# Mutations in a minibinder against a fungal GSKIP domain

The target was a GSKIP domain-containing protein from the fungal family Mycenaceae, possibly one domain of the full protein.

Target sequence: MSTFCADELQHVLAEESSASSIGPFRLTSSGSLSATASVTLLEGQTILINLTTEGYSIIPGGQQKDISGETIVSPTGPTFESIEQLLTSVSTMYEKRRQEALIRALERICAN

Starting minibinder: SEAERLAEKLIKEGAKEAVKKGMSFDDGITKLVKKHPKLFRKVGALKVFRKFLKYYEEAVKEYEANN

Predicted starting complex, target first:
């Protein structure tokens, strides 16, 4: 049985992946009130994204523990209201890809 | 006028109905969203999630207080 959070996180990431705005992603955990996914950015680095009622956030310690086994960074980083805002905050190539898509859409409208 | 006002009404009613029927949070919100997929996609999943949780928890408290 899937949860609403997992389904939504899967959905928004699948849209971005199909638009080639991110690389591969994989849902890593889910519950009734939260879901987490691993996402590879176009830059090549991998982040963990968490979705809760607080919004979308990046889990710094979700890449695995440091060599001492402790969480490196507090999970209190910023939350975002959309996956687009989160990806814009961490991926310059995401922003470029979005701008290119906007320009192409406007060109289609103007070509009428 | 606003899709958000309609959505909030439907969310409130749907959460109460889910609790009345003994549905889990996930079953309740999933059923609601499936009934009005275009509306709730327009409003945004995060807003729906927040509002449904709010009204679901309120409905549980009201149900327990009356029984």
């Amino acid at each position: 049985m899937s949860t609403f959070c997992a389904d939504e996180l899967q959905h928004v990431l699948a849209e971005e992946s199909s638009a080639s705005s991110i690389g591969p992603f994989r849902l890593t955990s889910s519950g009734s009130l939260s879901a987490t996914a691993s996402v590879t950015l176009l830059e090549g680095q991998t982040i963990l994204i968490n979705l809760t009622t607080e919004g979308y956030s990046i889990i710094p310690g979700g890449q695995q523990k440091d060599i001492s086994g402790e969480t490196i960074v507090s999970p209190t980083g910023p939350t975002f209201e959309s996956i687009e805002q989160l990806l814009t905050s961490v991926s310059t190539m995401y922003e470029k890809r979005r701008q290119e898509a906007l320009i192409r859409a406007l060109e289609r409208i103007c070509a009428n | 006028s606003e899709a958000e006002r309609l959505a909030e009404k439907l969310i409130k009613e749907g959460a109460k109905e889910a609790v009345k029927k003994g549905m889990s949070f996930d079953d309740g919100i999933t059923k609601l969203v499936k009934k009005h997929p275009k509306l709730f996609r327009k409003v945004g999943a995060l807003k729906v999630f927040r509002k449904f949780l709010k009204y679901y928890e309120e409905a549980v408290k009201e149900y327990e207080a009356n029984n």

The target's site combined a helical face (including Phe4, Cys5, Glu8 and His11) with Thr3, Gly31 to Leu33, Leu51 to Tyr56, Phe80 and Glu81. All structures and effects described here were computed from a structural model and remain unverified by experiment.

Each mutant was made from the best design so far, called the reference, and compared with it. The starting minibinder was the first reference.

## 1. F25H and D26T

Here F25H and D26T were examined, and predicted binding was greatly diminished. Binder Phe25 had only grazed target Ser32, but Asp26 had rested against target Thr3 and Ser32, hydrogen bonding to Ser32 and the Phe4 backbone. Branched threonine may have suited those bonds poorly, though the mutant could not be placed reliably.

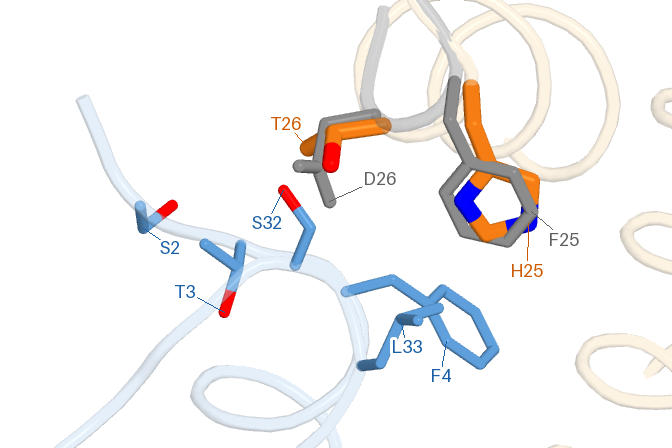
D26T and F25H on the reference pose, with old side chains gray, new ones orange, and target residues, including Thr3, Phe4 and Ser32, blue. In every panel, a dashed line is a polar contact in that particular model; a bond that most other predictions lack is treated as absent in the text.

## 2. D27K, F49N and R50W

The D27K/F49N/R50W mutant's predicted affinity decreased sharply, and no dependable pose emerged. Binder Asp27 had been peripheral, whereas Phe49 had covered target Phe4, Cys5, Leu33, Thr52 and Thr53. Binder Arg50 had paired with target Glu81 and hydrogen bonded to the Thr53 and Glu54 backbone. Giving up hydrophobic packing and a salt bridge together was probably costly.

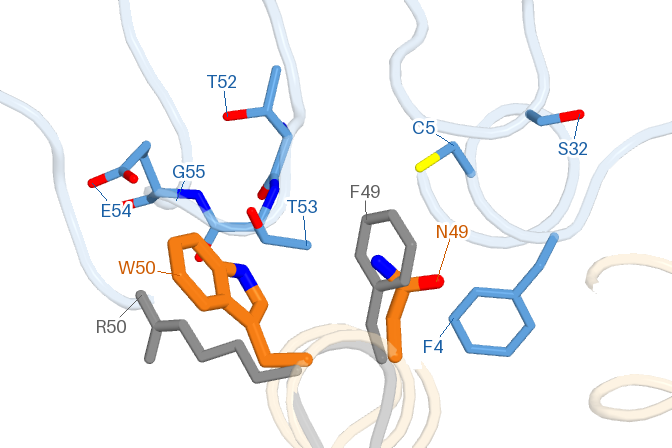
F49N and R50W on the reference pose, near target Phe4, Thr53 and Glu54.

## 3. D26S and V33N

When binding was assessed for D26S with V33N, it was predicted to be weaker than the reference's, with an uncertain pose. Serine may have been too short to reproduce binder Asp26's hydrogen bonds, while asparagine put a polar group where binder Val33 had brushed the hydrophobic target Phe4.

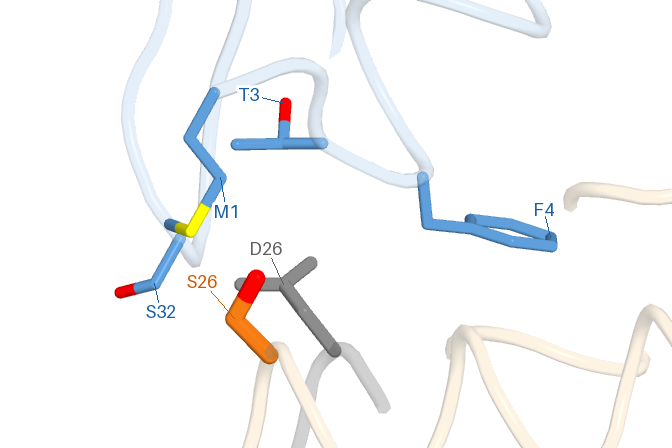
D26S beside target Thr3, Phe4 and Ser32.

## 4. A45H, F49V and L53W

For A45H, F49V and L53W, the model expected binding to fall steeply and found no convincing placement. Binder Ala45 had sat against target Phe4 and Glu8, and binder Leu53 against target Leu33. Enlarging both while shrinking Phe49 between them probably spoiled the fit of helix 4.

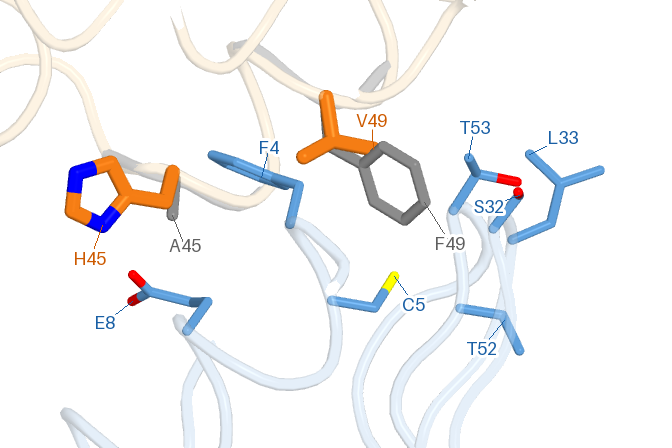
F49V and A45H on the reference pose, near target Phe4, Glu8 and Leu33.

## 5. L46Y and F49R

The L46Y/F49R mutant was predicted to bind less tightly than the reference. Binder Leu46 had nestled against target Thr53, Gly55 and Glu81. Tyrosine may have crowded that spot, and arginine brought a charge to binder Phe49's largely nonpolar surroundings. The new contacts could not be established.

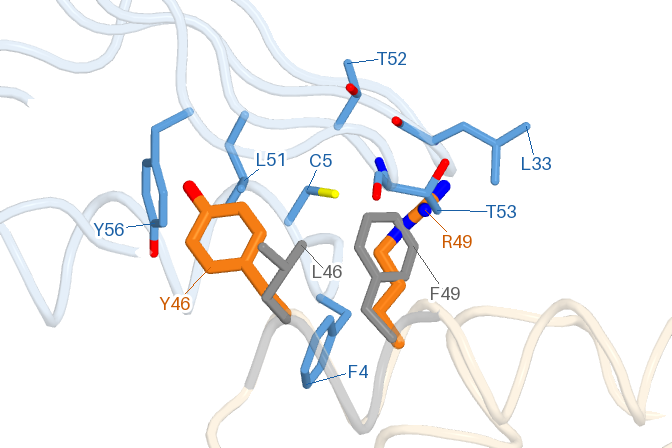
F49R and L46Y on the reference pose, near target Phe4, Thr53 and Tyr56.

## 6. I29F, R41L and F49V

Here I29F, R41L and F49V were combined, and modelled binding was much diminished, leaving no trustworthy pose. Binder Ile29 and Phe49 had both contacted target Phe4, so the packing around that ring was presumably disturbed. Leucine also could not replace the salt bridge from binder Arg41 to target Glu8.

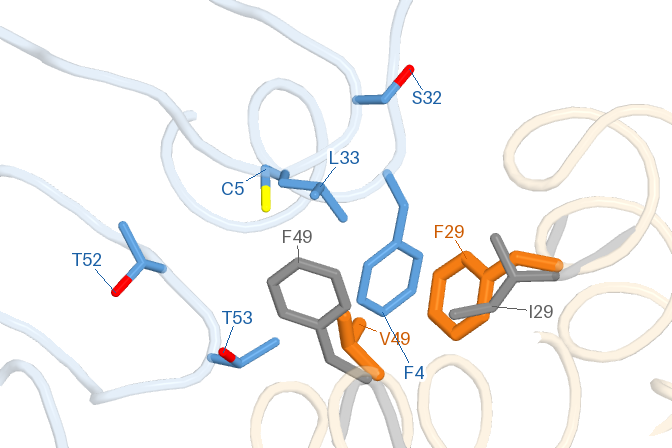
F49V and I29F on the reference pose, near target Phe4, Cys5 and Leu33.

## 7. F25K, R41K and F49Y

The F25K/R41K/F49Y mutant's computed affinity decreased. On the binder, Lys41 kept its predecessor's charge, Lys25 added a charge at a position near target Ser32, and Tyr49 added a hydroxyl to the ring that had met target Phe4 and Leu33. Burying polar groups may have hurt, but the pose was too uncertain to tell.

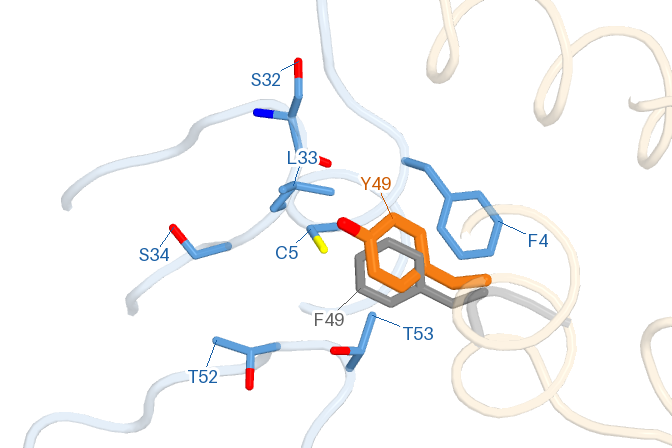
F49Y on the reference pose, near target Phe4, Leu33 and Thr53.

## 8. R50Y and L53F

Assessed for binding, R50Y with L53F was predicted to be far weaker than the reference and had no settled pose. Tyrosine could not supply binder Arg50's salt bridge to target Glu81, and phenylalanine may have fitted against target Leu33 less well than binder Leu53 had.

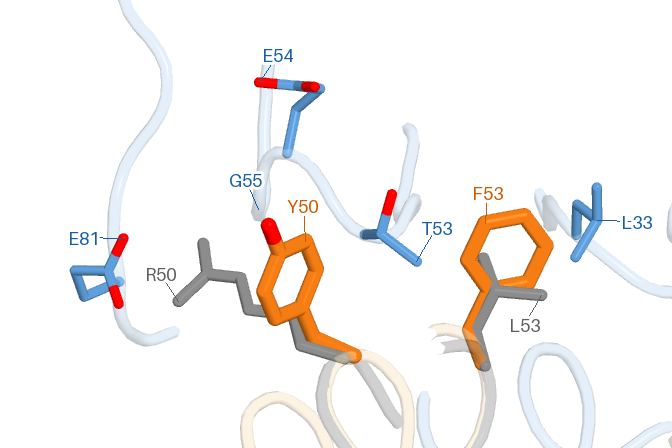
R50Y and L53F on the reference pose, near target Leu33, Thr53 and Glu81.

## 9. D26N and R41N

For D26N with R41N, the model expected binding to hold, and the reference stayed unchanged. Binder Asn26 still lay against target Thr3 and Ser32 and bonded to the Phe4 backbone, although the Ser32 hydrogen bond disappeared. Binder Asn41 made no lasting contact. Apparently neither that hydrogen bond nor the salt bridge to target Glu8 was essential in this background.

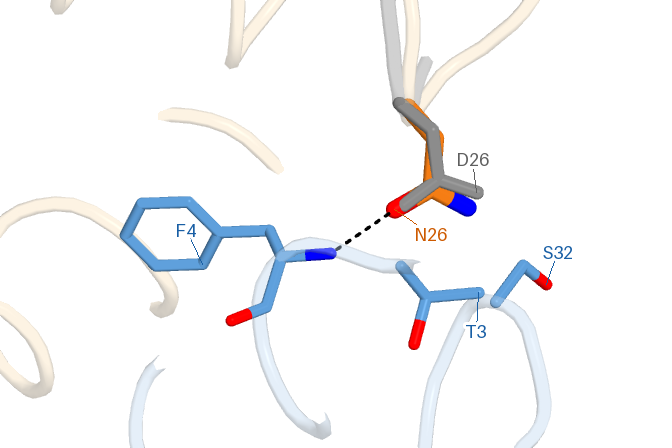
D26N beside target Thr3, Phe4 and Ser32.

## 10. D26Q and R50H

The D26Q/R50H mutant was modelled as binding far less tightly, without a reliable placement. Both original binder residues had hydrogen bonded to the target backbone. Glutamine may have been too long for the bond to target Phe4, and histidine, short and mostly neutral, was unlikely to replace arginine at target Glu81.

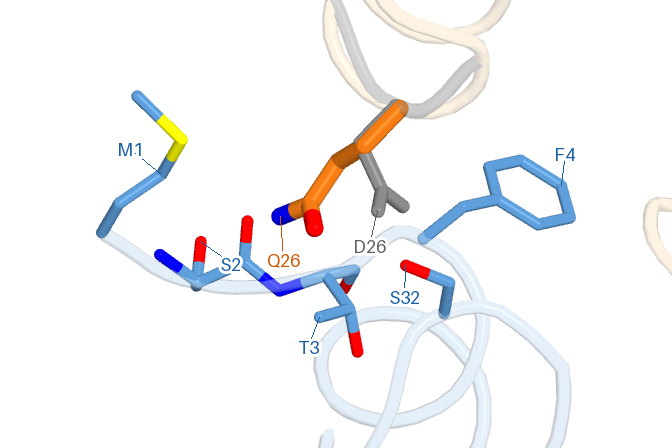
D26Q on the reference pose, near target Thr3, Phe4 and Ser32.

## 11. R41N, L46Y and R50F

Here R41N, L46Y and R50F were examined, and predicted binding dropped heavily, with the pose unresolved. R41N had been tolerated alongside D26N, so suspicion fell on the aromatics. They added rigid bulk facing target Thr53 and Gly55 and removed the charge that had paired with target Glu81.

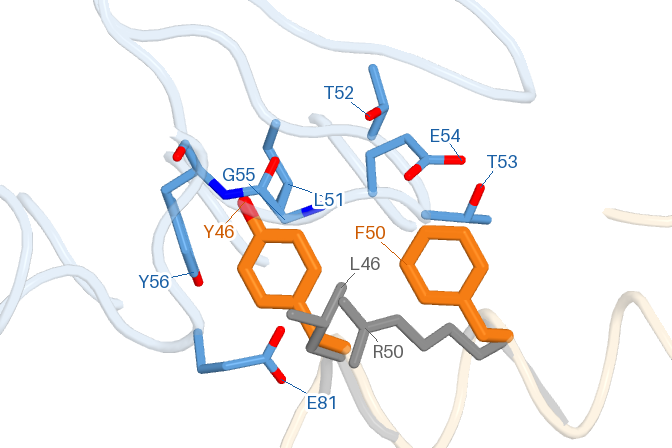
L46Y and R50F on the reference pose, near target Thr53, Gly55 and Glu81.

## 12. S24T and F49L

The S24T/F49L mutant's predicted affinity increased, and it became the reference. Binder position 24, in a loop, had no persistent target contact before or after. Binder Leu49 kept target Phe4, Cys5 and Thr53 but gave up Leu33 and Thr52. Leucine may have fitted more comfortably than the ring while staying hydrophobic, although its effect was not separated from that of S24T.

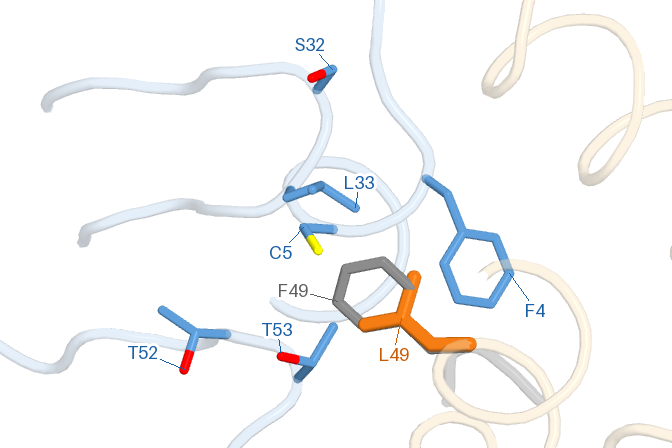
F49L among target Phe4, Cys5, Leu33 and Thr53.

## 13. E8D and I29V

Binding was next assessed for E8D with I29V, and was predicted to be weaker than the new reference's. Binder position 8, on helix 1, made no steady contact in either form. Binder Val29 met target Phe4 just as isoleucine had, so the contacts did not explain the decline.

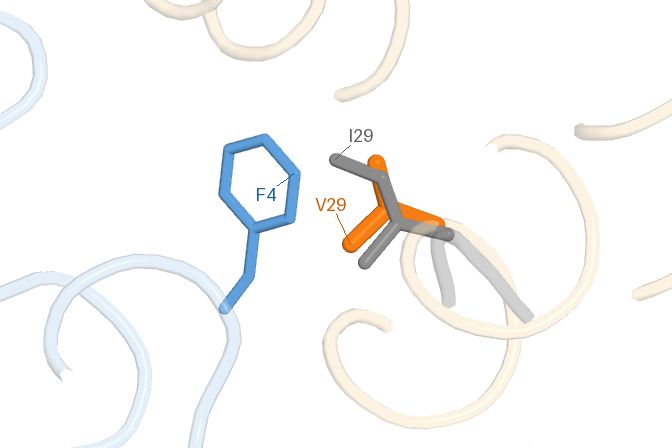
I29V beside target Phe4.

## 14. E8D, F25A and I29V

For E8D, F25A and I29V, the model expected binding to rise greatly, and all three were carried into the reference. Only F25A distinguished this mutant from the previous one, so it accounted for the gain in this background.

Binder Phe25 had leaned on target Leu33, while Ala25 made no regular contact. Binder Asp26 now reached Leu33 and hydrogen bonded to its backbone, and binder Thr30 bonded to the backbone of target Phe4. Packing was lost between binder Leu49 and target Cys5, and between binder Arg50 and target Thr53. Removing the ring plausibly let helix 2 settle into better hydrogen bonding positions.

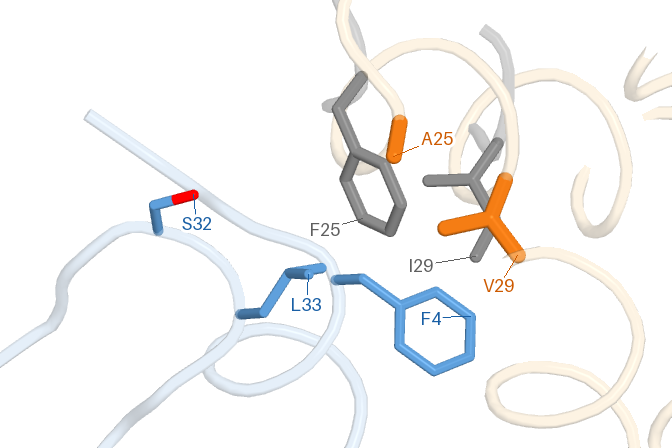
I29V and F25A near target Phe4, Ser32 and Leu33.

## 15. R41P and A45G

The R41P/A45G mutant was predicted to bind far less tightly than this reference. Binder Pro41 lost arginine's salt bridge to target Glu8 and its contact with His11. Binder Gly45 only skimmed target Phe4 and Glu8, where alanine had packed, and binder Leu46 lost target Tyr56. Proline and glycine may also have destabilized helices 3 and 4.

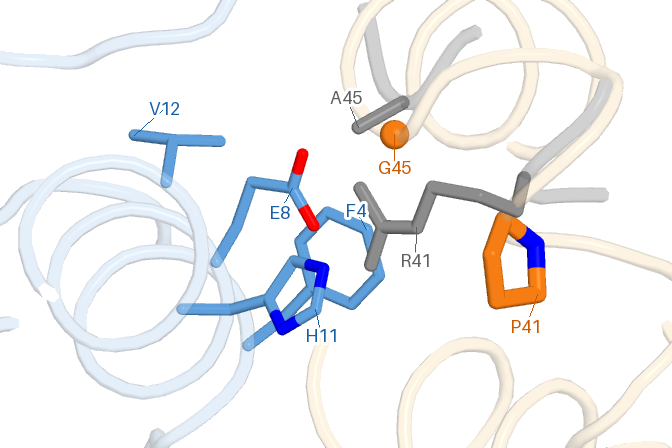
A45G and R41P near target Phe4, Glu8 and His11.

## 16. V29K, L49F and L53F

Here V29K, L49F and L53F were examined, and computed binding was severely diminished, with no credible pose. Binder Val29 and Leu49 had flanked target Phe4, and binder Leu53 had touched target Leu33 and Thr53. A charge and two larger rings probably fitted this compact patch badly.

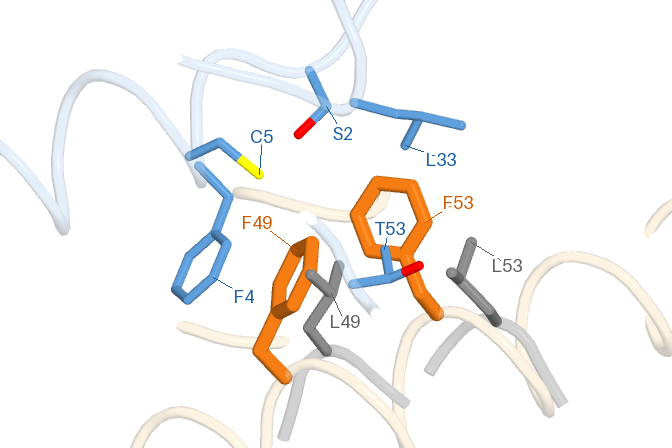
L49F and L53F near target Phe4, Leu33 and Thr53.

## 17. V29F and L46Y

The V29F/L46Y mutant's predicted affinity decreased greatly. Binder Val29 had adjoined target Phe4, and binder Leu46 had lain against target Thr53, Gly55, Tyr56 and Glu81. Either aromatic could have been too large, but the doubtful placement left that open.

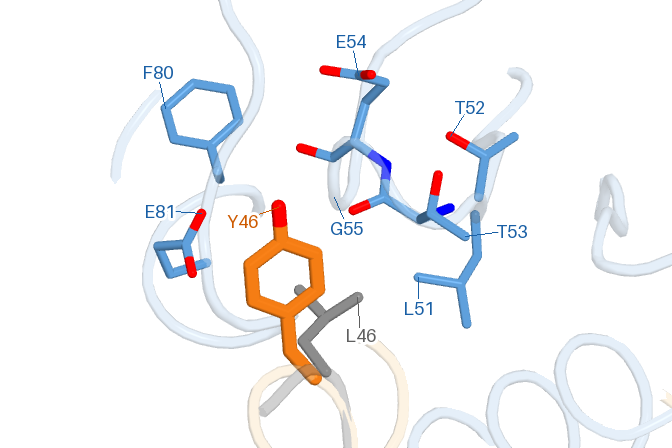
L46Y on the reference pose, near target Thr53, Gly55 and Glu81.

## 18. A3I, V29I and L49F

Assessed for binding, A3I with V29I and L49F was predicted to be far weaker than the reference. Binder position 3 stayed out of steady contact, Ile29 still met target Phe4, and binder Phe49 regained target Cys5, Leu33 and Thr52. However, binder Asp26 lost its bond to the target Leu33 backbone, and binder Ala45 lost its packing on target Phe4. The larger side chains may have propped the surfaces apart.

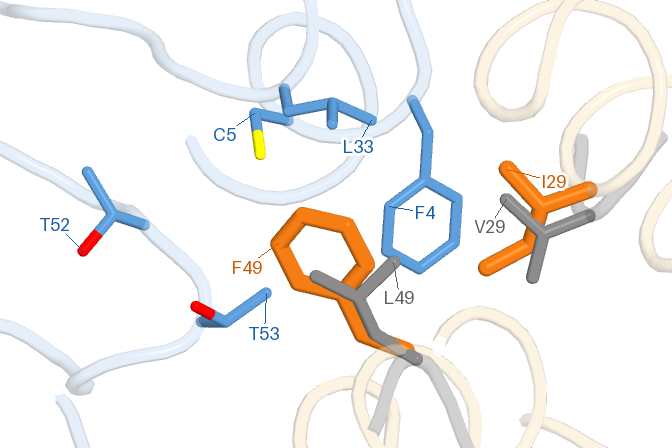
L49F and V29I near target Phe4, Cys5, Leu33 and Thr53.

## The best design and what the target wanted

Mutant 14 was the best overall, with predicted binding far better than the start's. It carried E8D, S24T, F25A, I29V and F49L.

Its sequence: SEAERLADKLIKEGAKEAVKKGMTADDGVTKLVKKHPKLFRKVGALKVLRKFLKYYEEAVKEYEANN

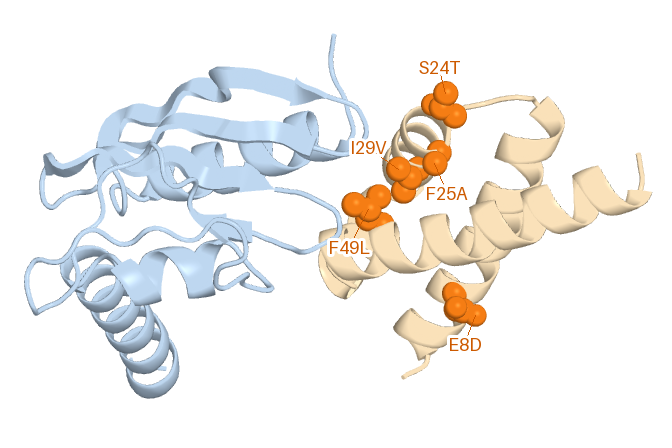
The whole complex, with the target pale blue, the binder pale orange and side chains differing from the start as orange spheres.

The predictions favored compact aliphatic side chains on binder helices 2 and 4. Val29, Val33, Ala45 and Leu49 surrounded target Phe4, while binder Leu46 and Leu53 extended the packing across target Thr53, Tyr56 and Leu33. Alanine was preferred to phenylalanine at binder position 25, even though it touched less of the target.

The favored polar contacts mostly involved the target backbone: binder Asp26 bonded to Phe4 and Leu33, binder Thr30 to Phe4, and binder Arg50 to Thr53 and Glu54, with a salt bridge to target Glu81. Binder Arg41 paired with target Glu8, although asparagines at 26 and 41 were tolerated together in the starting design.

The predictions disfavored mutants with aromatics at binder positions 29, 46, 49, 50 or 53, charges facing target Phe4, serine, threonine or glutamine at 26, or proline at 41 with glycine at 45. These mutations came in combinations, so each individual warning remained an inference.